Side-chain substitutions in a minibinder against a cyanobacterial coiled-coil protein

The target was a coiled coil domain-containing protein from Cyanophyceae.

Target sequence: MTTLSQKEAYQEKVQAEFDKLSARIDELRAKADLAKADAKIQYNNQLEELQVKQQAVQAKLTEFQESSASALEEVQAGLETVWKDLTVTFDNAVTAFNSDKS

Starting binder: SRAALIARLKRYKSALKVYQQSEQNLKKILKAAKDDEGRYSIKRLIRRTAQRIRNYQRRIRRVKRKLAQ

Here is the predicted structure of the unmutated complex.
């Protein structure tokens, strides 16, 4: 009865957080474009990993939106897993970008 | 519900602020970029960010309208 309303609220929350993180990843991408050749290789590897995980979160958000009420808990758990993985990978990338800065 | 709309509005405003700051930061990075490939890439990111700003502004107006009902 209220499950559809809870589904929509949860999806909008995660989508907004994903959009905010994606903006920060775009800033890292722009910084990598300015980097010197040696640092660029490491930055591009980290950005590539982030892009794959962004795609995974987007796919799970779509799957969650299309899920029936009976599948919501399992799809939500999967979404939380890929979201946590993306945020951890992002934190590691920020640390790497900042530690390379002199 | 009204509470759900208020929470949604708060989330949208938070995302809008982040995108607006990101647009400003990307414009600063663009000024530092000298090579054509980097400048083109950063300009593309700025265009995408501007579209996301417009989308969130539209969503915010819709939610505000619903709250006023």

Every structure and binding outcome here was a prediction, with no affinity measurement behind it.

Mutant 1. For the S22N variant, the interface with the target was predicted to bind worse than the starting design, our initial incumbent. Ser22, in the binder's first helix, had formed a hydrogen bond with target Glu27. Asparagine can donate such a bond too, but the mutant could not be placed on the target with confidence. Perhaps the larger amide did not suit a spacing that fitted a small hydroxyl. Serine stayed.

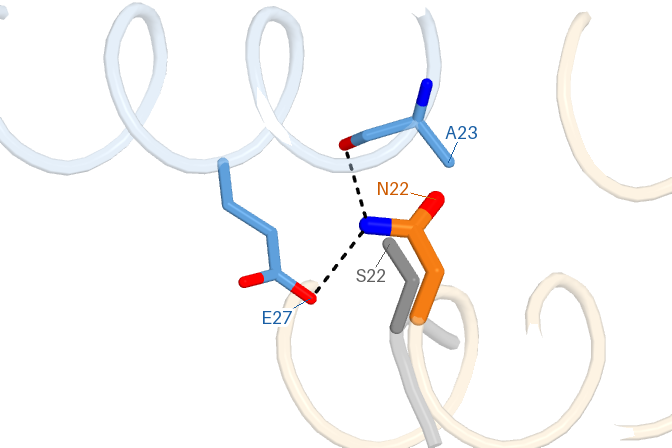
S22N is shown with target Ala23 and Glu27, with the old side chain in gray, the new one in orange and target residues in blue. Only one of the repeated predictions is pictured each time, with dashes for its possible hydrogen bonds; the text goes by what most predictions agree on, which may be fewer bonds.

Mutant 2. From what the model said, L45K likely diminished binding a great deal. Leu45, in the binder's second helix, had packed against target Asp26, Arg29 and Ala30. No reliable pose emerged with lysine. A nearby aspartate might seem to invite a positive charge, but lysine probably gave up leucine's nonpolar fit while bringing that charge toward Arg29. Leucine was retained.

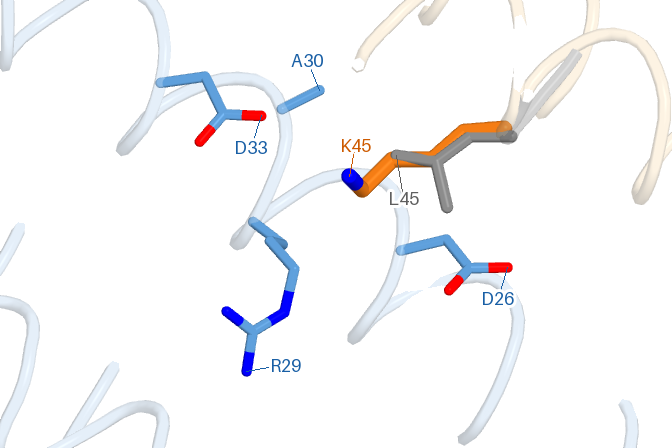
L45K is shown with target Asp26, Arg29, Ala30 and Asp33.

Mutant 3. With I42L in place, the target was predicted to be engaged far worse than by the incumbent. Ile42, in the binder's second helix, had rested on target Ala30, and the mutant's binding mode was uncertain. Leucine has the same volume as isoleucine but branches farther from the backbone, so the result suggested that shape mattered here beyond hydrophobicity. The substitution was dropped.

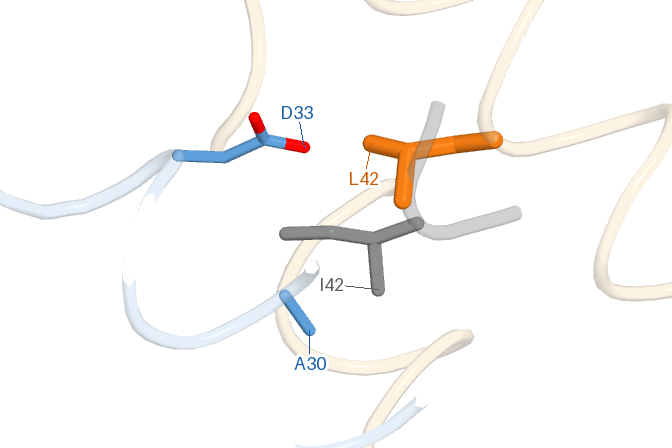
I42L is shown with target Ala30 and Asp33.

Mutant 4. In silico, T49K lowered affinity for the target. Thr49, in the binder's second helix, had only grazed target Asp26. Lysine could in principle have paired with that carboxylate, but the model found no convincing arrangement of the complex. So faint an original contact did little to explain the loss, and threonine remained.

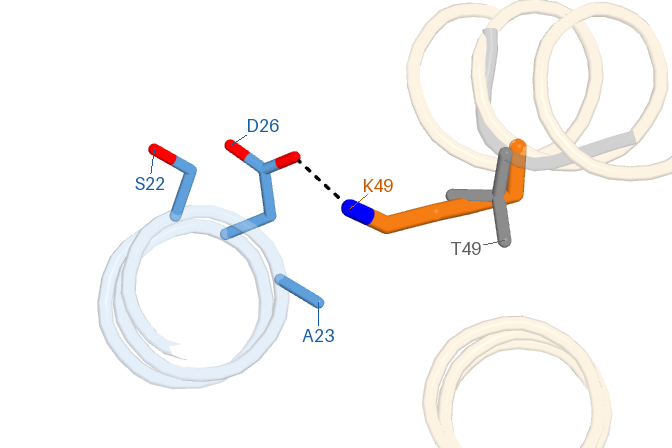
T49K is shown with target Ser22, Ala23 and Asp26.

Mutant 5. R8F, within the binder's first helix, strongly favored binding to the target in the prediction. Arg8 had packed on target Glu12 and formed a salt bridge with it. Phenylalanine gave up the bridge, kept the packing and also reached target Ala9. Covering alanine's methyl group and the carbon stem of glutamate was plausibly worth more than an ion pair competing with water. This mutant became the incumbent.

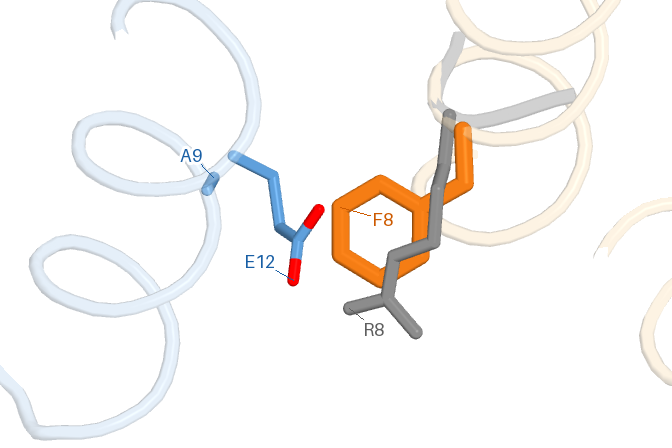
R8F is shown with target Ala9 and Glu12.

Mutant 6. For the N25R variant, the modelled interface bound about as well as the incumbent's. Asn25, in the binder's first helix, had packed on target Glu27 and hydrogen-bonded to it. Arginine kept the packing and replaced the hydrogen bond with a salt bridge. Either polar partner apparently served this glutamate, and the added charge brought no clear gain. Asparagine stayed.

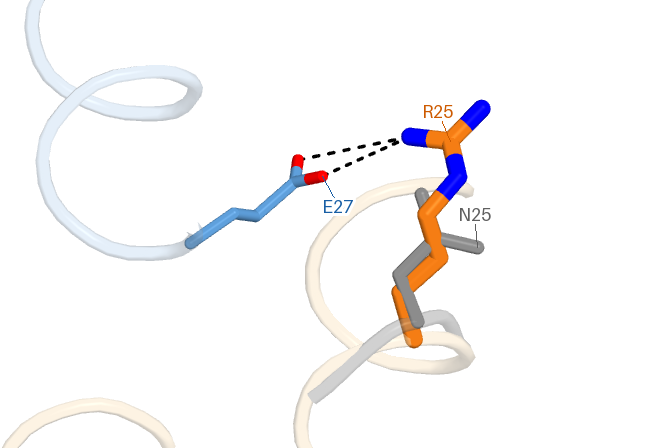
N25R is shown with target Glu27.

Mutant 7. According to the model, I42V likely weakened binding severely. Valine preserves the branching of binder Ile42 but is shorter by a carbon, and the isoleucine's contact with target Ala30 gave way to a complex with no dependable pose. Taken with the leucine result, this suggested that the site needed both isoleucine's length and its shape. The incumbent stood.

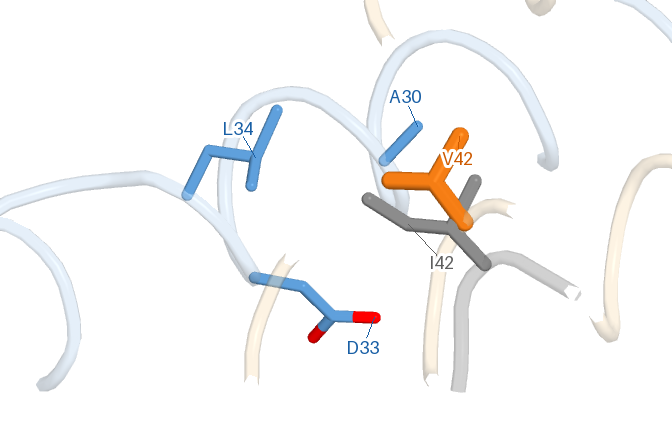
I42V is shown with target Ala30, Asp33 and Leu34.

Mutant 8. With S14A in place, the computed engagement of the target was much poorer than the incumbent's. Ser14, in the binder's first helix, had hydrogen-bonded to target Lys20. Alanine lacks the hydroxyl that accepts such a bond, and the mutant could not be positioned reliably. Although alanine generally favors helices, this small polar link seemed to matter more, and serine was kept.

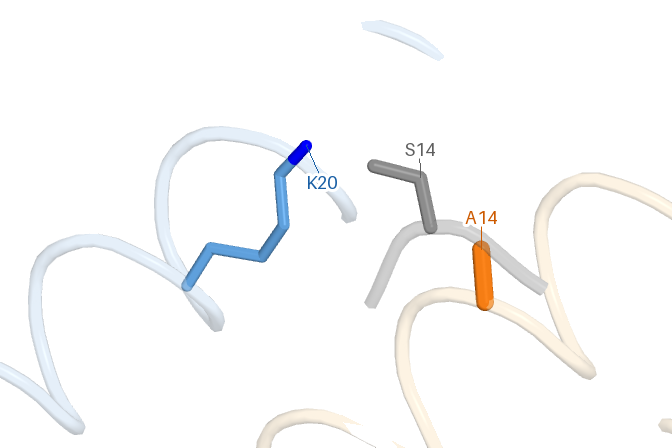
S14A is shown with target Lys20.

Mutant 9. In silico, S41H raised affinity for the target. Ser41, in the binder's second helix, had offered a hydrogen bond to target Asp33. Histidine maintained that bond and also packed against Asp33 and target Arg29. The ring probably helped by adding contact surface without sacrificing the polar interaction. The new incumbent carried both R8F and S41H.

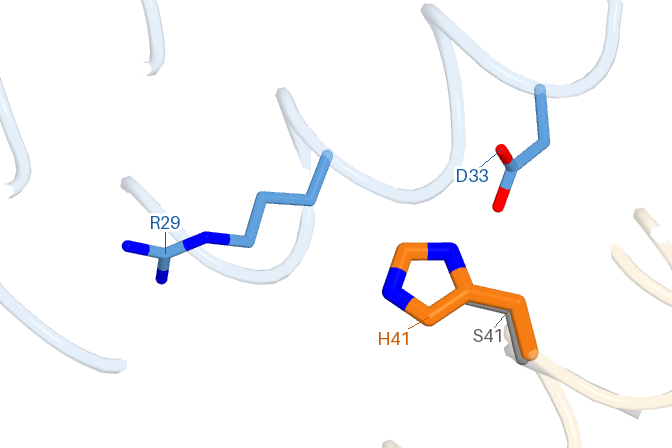
S41H is shown with target Arg29 and Asp33.

Mutant 10. I42V, now made alongside His41, strongly disfavored predicted binding. This time the contacts could be compared. Binder Ile42 had packed on target Ala30 and Asp33, whereas valine touched Ala30 and Leu34. Elsewhere, binder Ala33 took over from binder Ala32 against target Leu34, binder His41 lost its hydrogen bond to target Asp33, and binder Phe8 lost a contact with target Glu8. The shorter side chain may have let the binder settle differently, with effects reaching the far end of the interface. Isoleucine stayed.

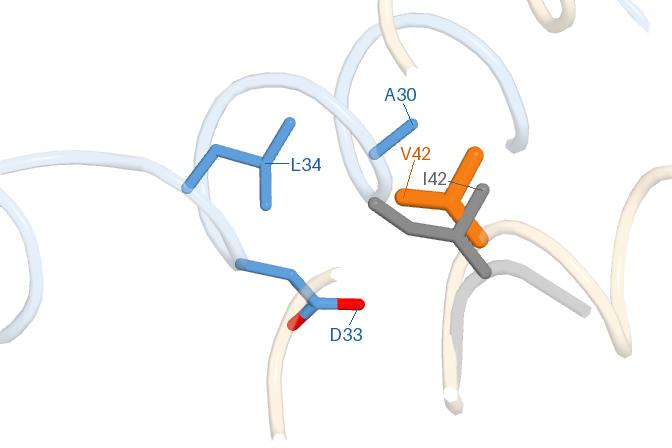
I42V is shown with target Ala30, Asp33 and Leu34.

Mutant 11. For the V18A variant, the interface was expected to bind much as before. Val18, in the binder's first helix, had packed on target Lys20, and alanine did so too. A methyl group was apparently enough to meet the lysine's carbon chain. With no clear gain, the substitution was not carried forward.

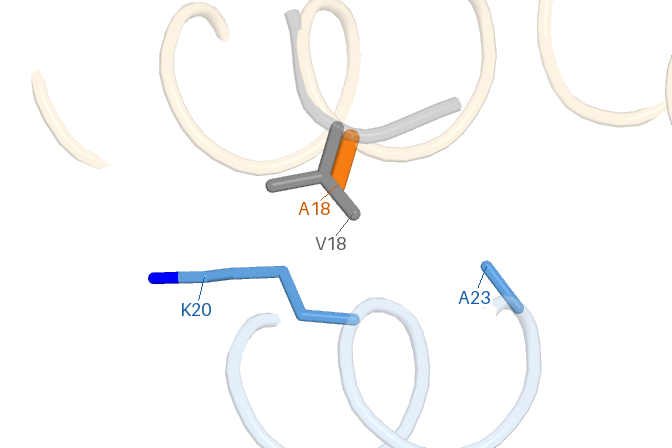
V18A is shown with target Lys20 and Ala23.

Mutant 12. From what the model said, R11W likely enhanced binding. Arg11, in the binder's first helix, had packed against target Lys13. Tryptophan kept that contact and spread onto target Ala9 and Glu12, although binder Leu45 lost its contact with target Arg29. The broad indole ring presumably covered more of the patch beside binder Phe8, and removing a positive charge near Lys13 may also have helped. R11W joined R8F and S41H in the incumbent.

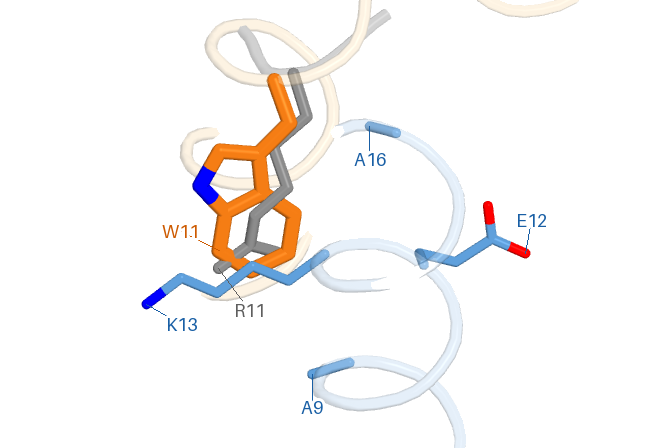
R11W is shown with target Ala9, Glu12, Lys13 and Ala16.

Mutant 13. With A32E in place, the target was engaged about as well as by the incumbent, as far as the model could tell. Ala32, near the end of the binder's first helix, had packed on target Leu34, and glutamate preserved the contact. Its carbon stem could plausibly touch the leucine while its charge remained in water. Alanine was retained.

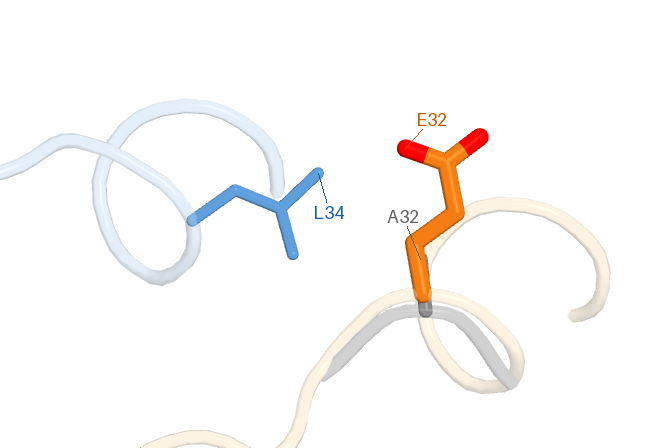
A32E is shown with target Leu34.

Mutant 14. In silico, A4L left affinity for the target essentially unaltered. Ala4, near the start of the binder's first helix, had made no consistent contact with the target, while leucine reached target Ala9. Binder Phe8 and Trp11 already packed on that residue, so there may have been little left to bury. The substitution was set aside.

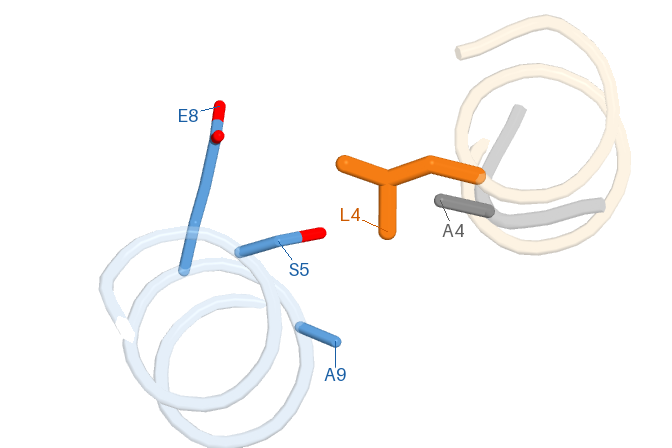
A4L is shown with target Ser5, Glu8 and Ala9.

Mutant 15. R48T, within the binder's second helix, had a roughly neutral influence on predicted binding. Arg48 had formed a salt bridge with target Asp26 while lying close to the like-charged target Arg29. Threonine had no lasting contact with the target, and binder Ser22 lost a hydrogen bond to the backbone of target Ala23. Removing an attraction and a repulsion together may have roughly balanced out. Arginine stayed.

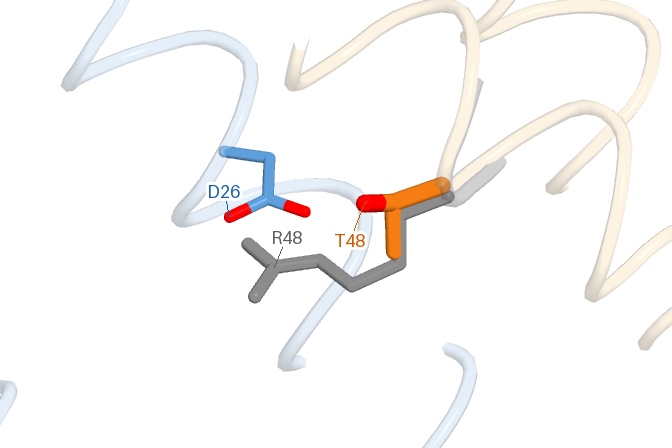
R48T is shown with target Asp26.

Mutant 16. For V18A, now made alongside Trp11, the modelled interface again bound about as well as the incumbent's. Alanine, like valine, packed on target Lys20. Binder Ser22 gained packing on target Ala23 but lost its hydrogen bond to target Glu27. Binder Ala15 lost contact with Lys20, and binder Tyr19 lost its hydrogen bond to the backbone of target Asp19. These contacts did not explain why the outcome held level. Valine remained.

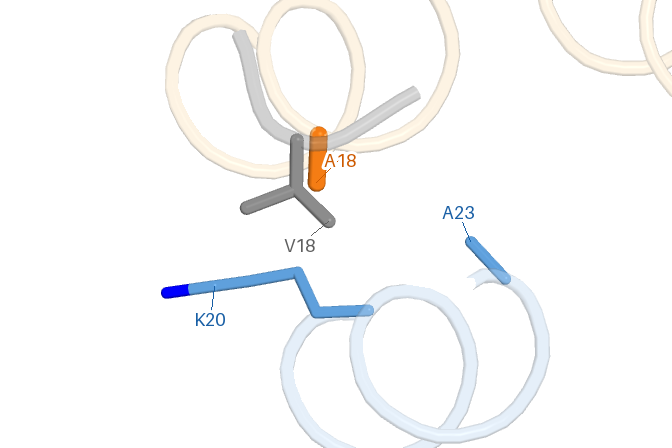
V18A is shown with target Lys20 and Ala23.

The best design overall was mutant 12, combining R8F, R11W and S41H. It was predicted to bind far better than the starting design, with a confidently modelled interface.

Final binder: SRAALIAFLKWYKSALKVYQQSEQNLKKILKAAKDDEGRYHIKRLIRRTAQRIRNYQRRIRRVKRKLAQ

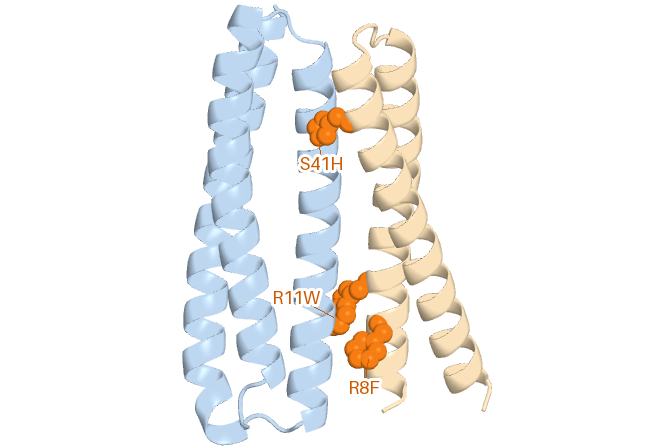
The whole final complex is shown with the target in pale blue, the binder in pale orange and the side chains that differ from the start as orange spheres.

So what did this target want? Along its helical face from Glu8 to Leu34, the predictions favored aromatic rings at binder positions 8 and 11, covering the patch around target Ala9 and Glu12. Near target Ala30, they favored nonpolar side chains, specifically isoleucine at binder position 42 and leucine at 45. The preferred polar partners on the binder were Ser14 for target Lys20, Ser22 for target Glu27 and His41 for target Asp33. Binder Tyr12, Ala15, Tyr19, Leu26, Ile29 and Tyr56 also contributed contacts, with Tyr19 and Tyr56 meeting target Asp19, but these were never varied.

Binder positions 4, 18, 25, 32 and 48 tolerated the substitutions tried without clear benefit. The predictions argued against leucine or valine at 42, lysine at 45 or 49, asparagine at 22 and removal of the hydroxyl at 14. Even on this highly charged target, they favored broader packing with well-placed hydrogen bonds preserved over the addition of charge.